The binder in this series covers a mostly helical face of an acyltransferase from Vibrio. Leucines, isoleucines and phenylalanines give this surface an oily middle, bordered by lysines, a tyrosine and a few small polar side chains. All structures and outcomes here are computed, and none comes from a laboratory measurement.

The target: MSKIKHLSELPHRILVVLSQIFPNNATGCKLRGFVYKYKLKSAGKNLQIATGVIIDNPKNLIVGDNVYIGHNSWINAIGEGIEFGDEVMLGPSVHIVSNNHGYDYERKSSRFAPGCSKKICIGSGVWVGSGAFIGNGVQVGVGSTIGANSTVVKSLPEACVAVGSPAKVIKHHEK

The starting design, a 67-residue minibinder: RVSLEEMRRMSREEVQALFRELLQAYVERGEMSEPLAREFVEILAEVFDDFGPEAVYLFYEVLRRHS

Here is the predicted structure of the unmutated complex.
């Protein structure tokens, strides 16, 4: 009987912790990118991850090529999960969560109320500014820019610039 | 088994060979694909170049203990 099966997750958790001691230069971010991608549903080439990134439910996260995830970002691919296209760039402290809790009207509480999950898709070439939040079911069109500290709770068209809480389109990149 | 002092004397190519052999156990158990293991060897070689043998030794110890 092999005991190696029972330990398969421990080396990965340790490698994730060790990867945090390396700086946010190209080599350090590539090392973290490789370590984190080992458990993702799928990942393209050249994933780069800054320090302090937490990915929950990694088996439901798909990332394309040349994705960058900035310092202290949190990605929770719970339920239906999350997909990033190619060249997606997340600034620091970006939060992306594919879940909502419901509300129990009798208890006036969400703690135990069942929630729902809808897939989040971030189109190729999207830049998500520092501190932004992207919520359940949001589709961000290819090449869009999300301003810093924006709260994106509705889908956005391609090639737009959206800012605010809640985020609104303020212009388009093209033309 | 390789000590830190021994690793300090290794070339980049010797470090790659060491990790290639070490990761083979993971590949044979189905815990890592062969292409993924080759990619990890190359990333660890870059860590060796940029951060030195001490940095790579941390990964060696973890992987060796669970190989």
């Amino acid at each position: 009987m092999s005991k190696i099966k029972h330990l398969s997750e421990l080396p990965h958790r340790i490698l994730v912790v060790l990867s945090q001691i390396f700086p946010n230069n190209a080599t350090g971010c590539k090392l973290r990118g490789f370590v984190y991608k080992y458990k993702l549903k799928s990942a393209g080439k050249n994933l780069q991850i800054a320090t302090g990134v937490i990915i929950d439910n990694p088996k439901n996260l798909i990332v394309g090529d040349n994705v960058y995830i900035g310092h202290n970002s949190w990605i929770n691919a719970i339920g239906e999960g999350i997909e990033f296209g190619d060249e997606v760039m997340l600034g620091p402290s970006v939060h992306i969560v594919s879940n909502n809790h419901g509300y129990d009207y009798e208890r006036k509480s969400s703690r135990f109320a069942p929630g729902c999950s809808k897939k989040i898709c971030i189109g190729s070439g999207v830049w998500v500014g520092s501190g932004a939040f992207i919520g359940n079911g949001v589709q961000v069109g290819v090449g869009s820019t999300i301003g810093a500290n924006s709260t994106v709770v509705k889908s956005l068209p391609e090639a737009c610039v959206a800012v605010g809480s809640p985020a609104k389109v303020i212009k388009h990149h093209e033309k | 088994r390789v000590s830190l002092e021994e690793m300090r004397r290794m070339s980049r190519e010797e470090v790659q060979a060491l990790f290639r052999e070490l990761l083979q156990a993971y590949v044979e158990r189905g815990e890592m694909s062969e292409p993924l293991a080759r990619e990890f060897v190359e990333i660890l070689a870059e860590v060796f170049d940029d951060f030195g043998p001490e940095a790579v030794y941390l990964f060696y110890e973890v992987l060796r203990r669970h190989s």

The binder meets the target mainly through its third and fourth helices. Each mutant is compared with the parent sequence, meaning the best design up to that point.

## Positions 29, 39 and 51

Arg29Met, Glu39Gln and Phe51Tyr together: keep or toss? Toss; predicted binding worsens. In the parent, Arg29 in helix 2 only grazes the target's Ile4. In helix 3, Glu39 rests on the target's Phe34 and forms a salt bridge with Lys37, while Phe51 sits against the target's Phe22, Pro23 and Thr27.

The mutant has no reliable modelled pose. Glutamine cannot form the salt bridge, and tyrosine brings a hydroxyl to a largely nonpolar spot, but this mutant cannot tell us which change matters.

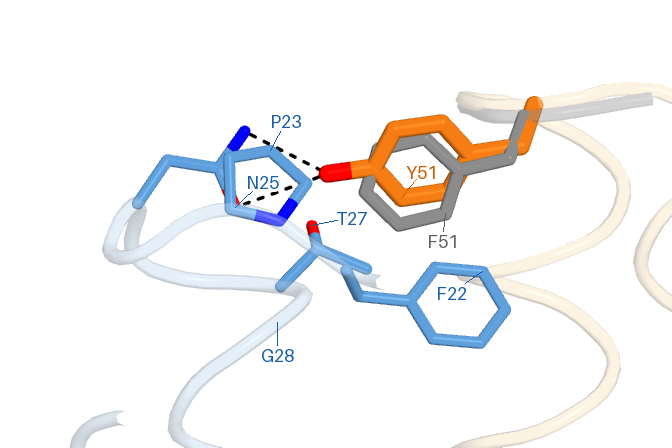
Phe51Tyr near the target's Phe22, Pro23 and Thr27, with the old side chain gray, the new one orange and target residues blue. Each close-up shows one of several predicted models, with close polar atoms joined by dashes; the text follows the consensus of the predictions, so the two can differ.

## Position 58

Would the Leu58Met mutant bind less well than the parent sequence? No, it is predicted to bind about as well. Leu58, in helix 4, just brushes the target's Leu18 and Ile21. The mutant's placement is uncertain, but one greasy side chain may simply stand in for another at such a peripheral site. The parent stays.

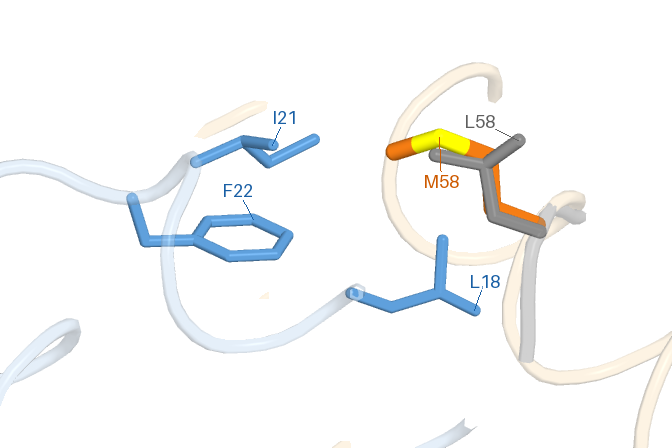
Leu58Met beside the target's Leu18, Ile21 and Phe22.

## Position 51

What does Phe51Met do to binding? It leaves predicted binding essentially unchanged, so the parent stays. Methionine is large and nonpolar, and could plausibly cover the target's Phe22 and Pro23 much as the ring does. With no trustworthy pose for the mutant, that remains an inference.

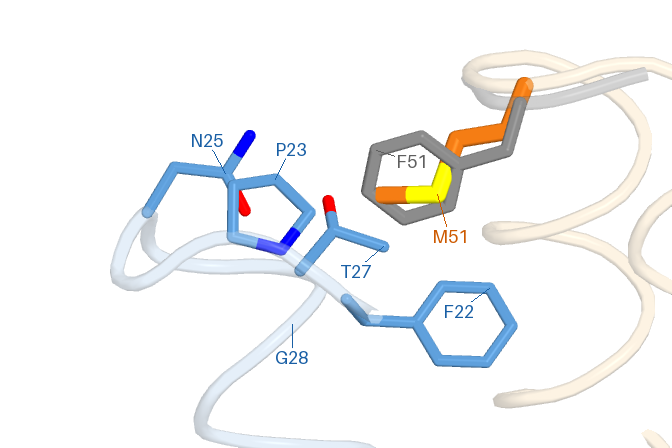
Phe51Met with the target's Phe22, Pro23, Asn25 and Thr27.

## Positions 29, 39 and 63

Arg29Ala, Glu39Pro and Leu63Phe: keep or toss? Toss; binding is expected to worsen. Like Arg29, the binder's Leu63 is a marginal contact, lying lightly against the target's Leu15 from helix 4. Proline at 39 removes the charge that pairs with the target's Lys37, and it tends to disrupt helices. That makes it a natural suspect, though the changes come together and yield no dependable pose.

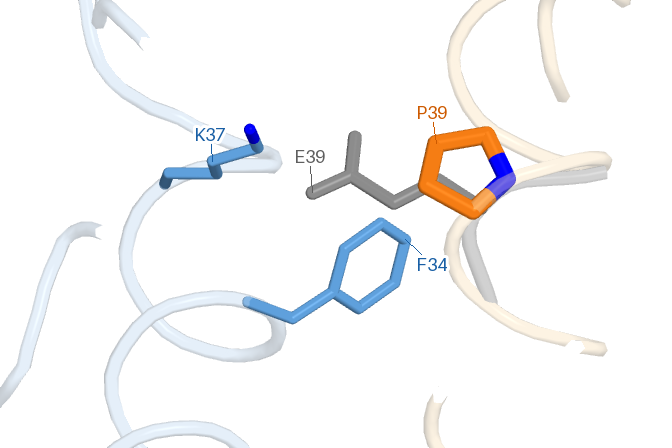
Glu39Pro, overlaid on the parent's pose, near the target's Phe34 and Lys37.

## Position 40

Would Phe40Leu bind less well than the parent sequence? Yes, less well, by prediction. The binder's Phe40, in helix 3, lies against the target's Phe34. Leucine is still hydrophobic, but it is smaller and lacks a flat ring. The mutant cannot be placed with confidence, so a poorer fit to that aromatic partner is only a likely explanation.

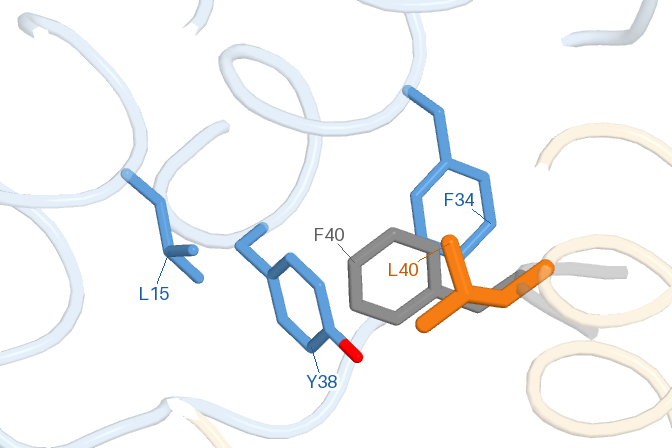
Phe40Leu among the target's Leu15, Phe34 and Tyr38.

## Position 39

How does Glu39Gln alone affect binding? It impairs predicted binding, and the change is dropped. Glutamine has nearly the shape of glutamate but no charge, so although the new pose is uncertain, the result points to the salt bridge with the target's Lys37. Both earlier mutants that removed this charge also fared worse.

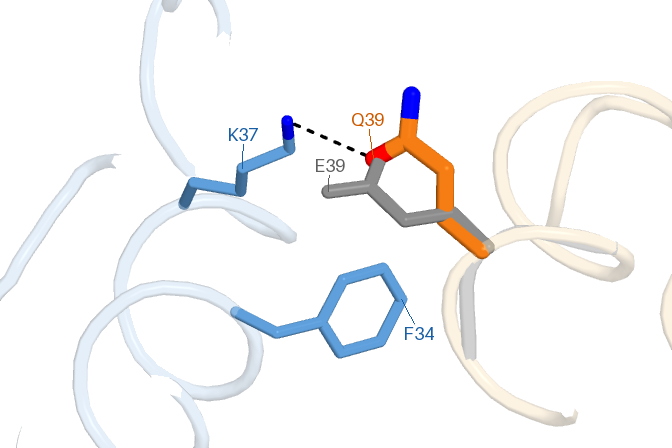
Glu39Gln next to the target's Phe34 and Lys37.

## Position 31

Glu31Gln: keep or toss? Either; computed binding is unaffected, and the parent is retained. The binder's Glu31, in the loop before helix 3, makes a backbone hydrogen bond to the target's Tyr38. Glutamine keeps that bond and also leans on the target's Leu7. A bond made through the backbone needs no side-chain charge, which may be why this swap is tolerated here and not at 39.

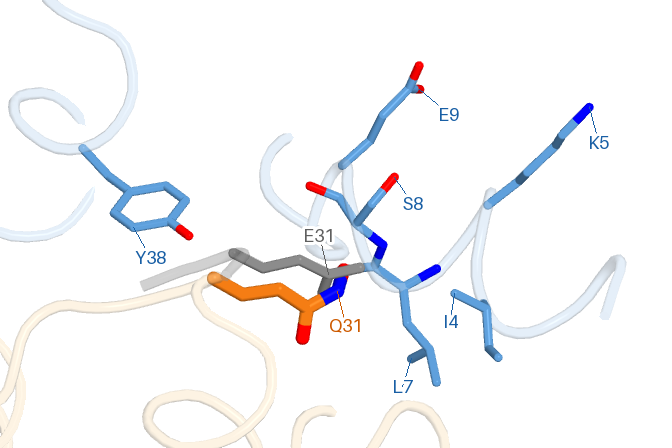
Glu31Gln near the target's Leu7, Ser8 and Tyr38.

## Position 40 again

Would Phe40Ile bind less well than the parent sequence? Yes, the prediction is weaker binding. Isoleucine, like leucine, gives up the ring that meets the target's Phe34, and again no convincing pose emerges. Together, the two results suggest that being greasy is not enough here, and that phenylalanine's size or flat face matters.

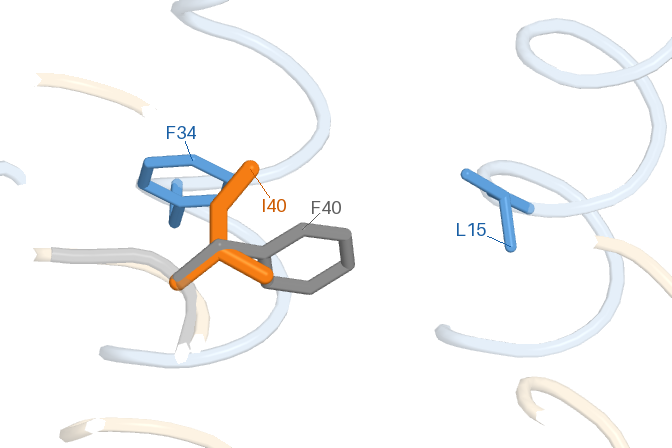
Phe40Ile, superimposed on the parent's pose, with the target's Leu15 and Phe34.

## Position 51 again

What does Phe51Gly do to binding? It weakens modelled binding and is discarded. Glycine leaves no side chain to cover the target's Phe22, Pro23 and Thr27, and it can loosen a helix too. The pose is unresolved, but since methionine was tolerated, this position seems to need nonpolar bulk more than a ring.

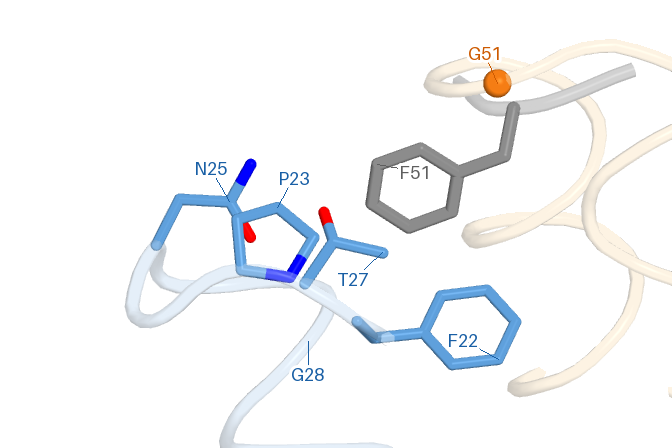
Phe51Gly facing the target's Phe22, Pro23 and Thr27.

## Positions 29, 50 and 51

Arg29Tyr, Asp50Met and Phe51Tyr: keep or toss? Toss; predicted binding declines. The binder's Asp50, in helix 3, rests on the target's Thr27 and hydrogen bonds to it, a role methionine fills poorly. There is no reliable pose to inspect. Both mutants carrying Tyr51 have lost ground, but it always comes with other changes, so its own effect is unknown.

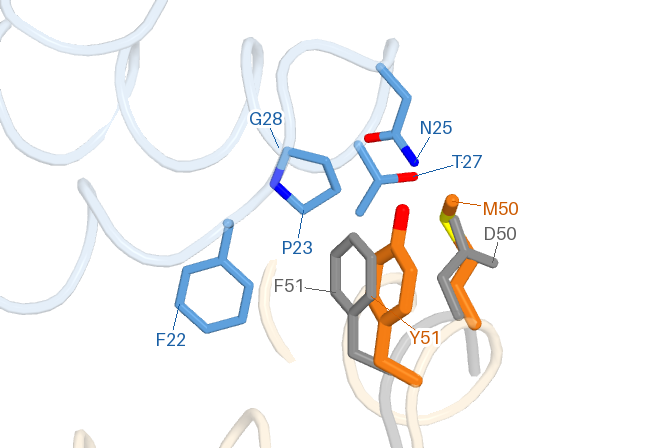
Phe51Tyr and Asp50Met, laid onto the parent's pose, near the target's Phe22, Pro23, Asn25 and Thr27.

## Position 66

Would His66Phe bind less well than the parent sequence? No, it is predicted to bind better. His66, at the end of helix 4, touches the target's Leu10 and Pro11. Phenylalanine keeps those contacts and reaches Ile14 as well. All of these partners are nonpolar, so a larger ring without polar nitrogens probably suits them better. Phe66 joins the parent sequence.

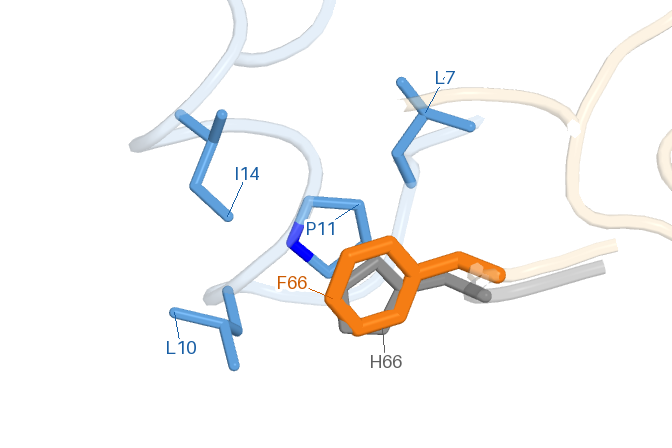
His66Phe beside the target's Leu10, Pro11 and Ile14.

## Position 50

What effect does Asp50Gln have on binding? Predicted binding stays about the same. Glutamine keeps the hydrogen bond to the target's Thr27 and adds one to Asn25, but no longer nestles against Thr27. Elsewhere, the binder's Leu36 loses touch with the target's Tyr38. The gains and losses may cancel, and the charge at 50 looks dispensable. The parent keeps Asp50.

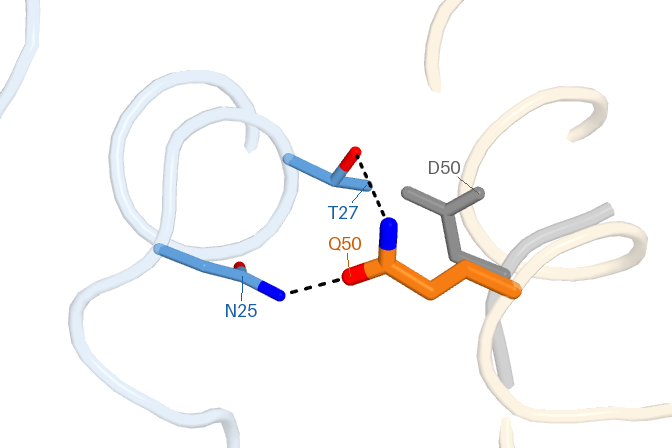
Asp50Gln with the target's Asn25 and Thr27.

## Position 62

Val62Met: keep or toss? Toss; predicted binding falls sharply. The binder's Val62, in helix 4, fits against the target's Ile14 and Leu15. Methionine is also nonpolar but considerably longer, and it may crowd a spot where the helices lie close together. No credible pose is available to confirm that.

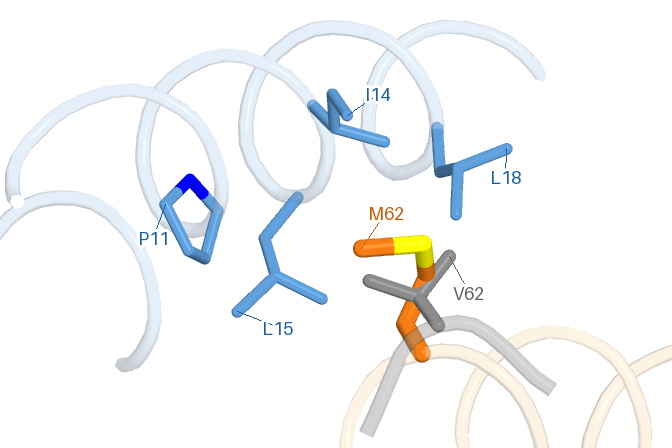
Val62Met among the target's Pro11, Ile14, Leu15 and Leu18.

## Position 36

Would Leu36Asp bind less well than the parent sequence? No, it is expected to bind far better. In the current parent, Leu36, early in helix 3, lies against the target's Tyr38. Aspartate keeps that contact, touches Phe34, forms a salt bridge with Lys37 and hydrogen bonds to Tyr38. A carboxylate can engage both the lysine's charge and the tyrosine's hydroxyl, which probably explains much of the gain.

Other contacts shift too. The binder's Glu31 gains a hydrogen bond to the target's Ser8, and its Phe40 and Ile43 settle against the target's Val35 and Lys30, respectively. The binder's Asp50 loses its packing against Thr27. Asp36 is carried forward alongside Phe66.

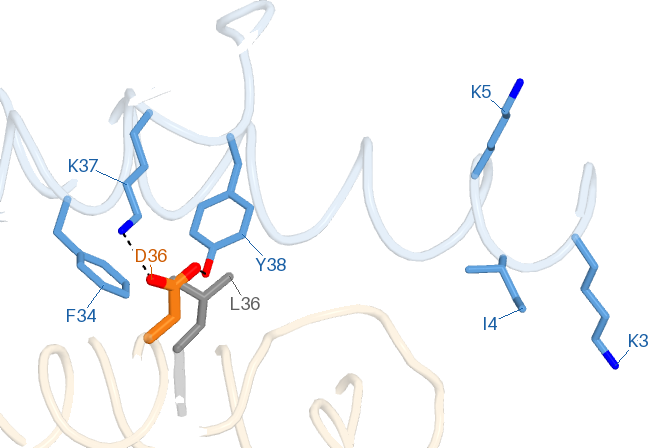
Leu36Asp near the target's Phe34, Lys37 and Tyr38.

## Positions 16, 58 and 59

What do Gln16Arg, Leu58Met and Phe59Leu do to binding? Together they enhance predicted binding, and all three are kept. Position 16, in helix 2, has no lasting contact with the target before or after. Met58 skims the target's Leu18, Ile21 and Phe22, where leucine grazed only Leu18. In helix 4, Phe59 met the target's Leu15, Leu18, Phe22 and Leu31, while the smaller leucine retains just Leu18 and Leu31.

Meanwhile, the binder's Phe51 reaches the target's Asn25, and its Phe40 leaves Val35. These contacts do not clearly explain the improvement. Leu58Met was neutral alone in an earlier parent, and no single change can take the credit.

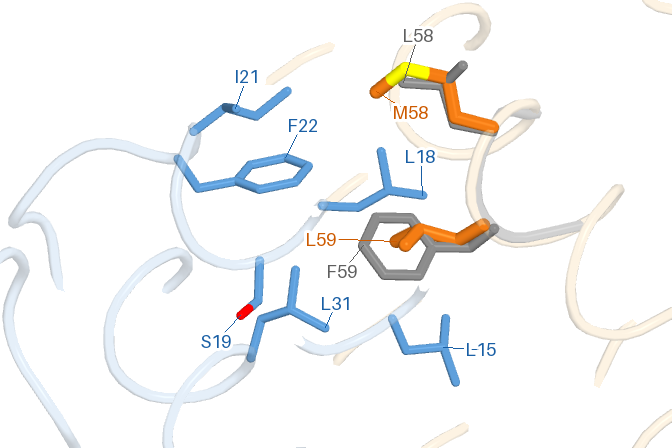
Phe59Leu and Leu58Met by the target's Leu15, Leu18, Ile21, Phe22 and Leu31.

## What the target wants

The best design overall carries Gln16Arg, Leu36Asp, Leu58Met, Phe59Leu and His66Phe. It has a confidently modelled interface and is predicted to bind far better than the starting design.

Its sequence: RVSLEEMRRMSREEVRALFRELLQAYVERGEMSEPDAREFVEILAEVFDDFGPEAVYMLYEVLRRFS

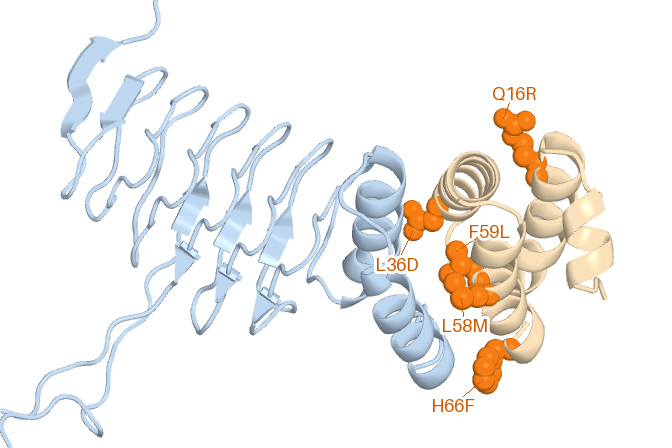
The final complex, with the target pale blue, the binder pale orange and side chains that differ from the start as orange spheres.

The predictions favor acidic side chains at binder positions 36 and 39, both paired with the target's Lys37, with Asp36 also bonding to Tyr38. Beside them, they favor phenylalanine at 40 against the target's Phe34. Further along helix 3, a bulky nonpolar residue at 51 covers the target's Phe22 and Pro23, and either aspartate or glutamine at 50 can bond to Thr27. The binder's Ile43, Glu46 and Val47 also line the interface, with Glu46 paired to the target's Lys30, but were never varied.

On helix 4, the predictions favor nonpolar side chains of suitable size: compact valine at 62 against the target's Ile14 and Leu15, and phenylalanine at 66 over Leu10 and Pro11. Leucine at 59 serves, at least in company with Arg16 and Met58. They count against removing the charge at 39, trading the ring at 40 for leucine or isoleucine, stripping 51 down to glycine and, especially, lengthening 62 to methionine.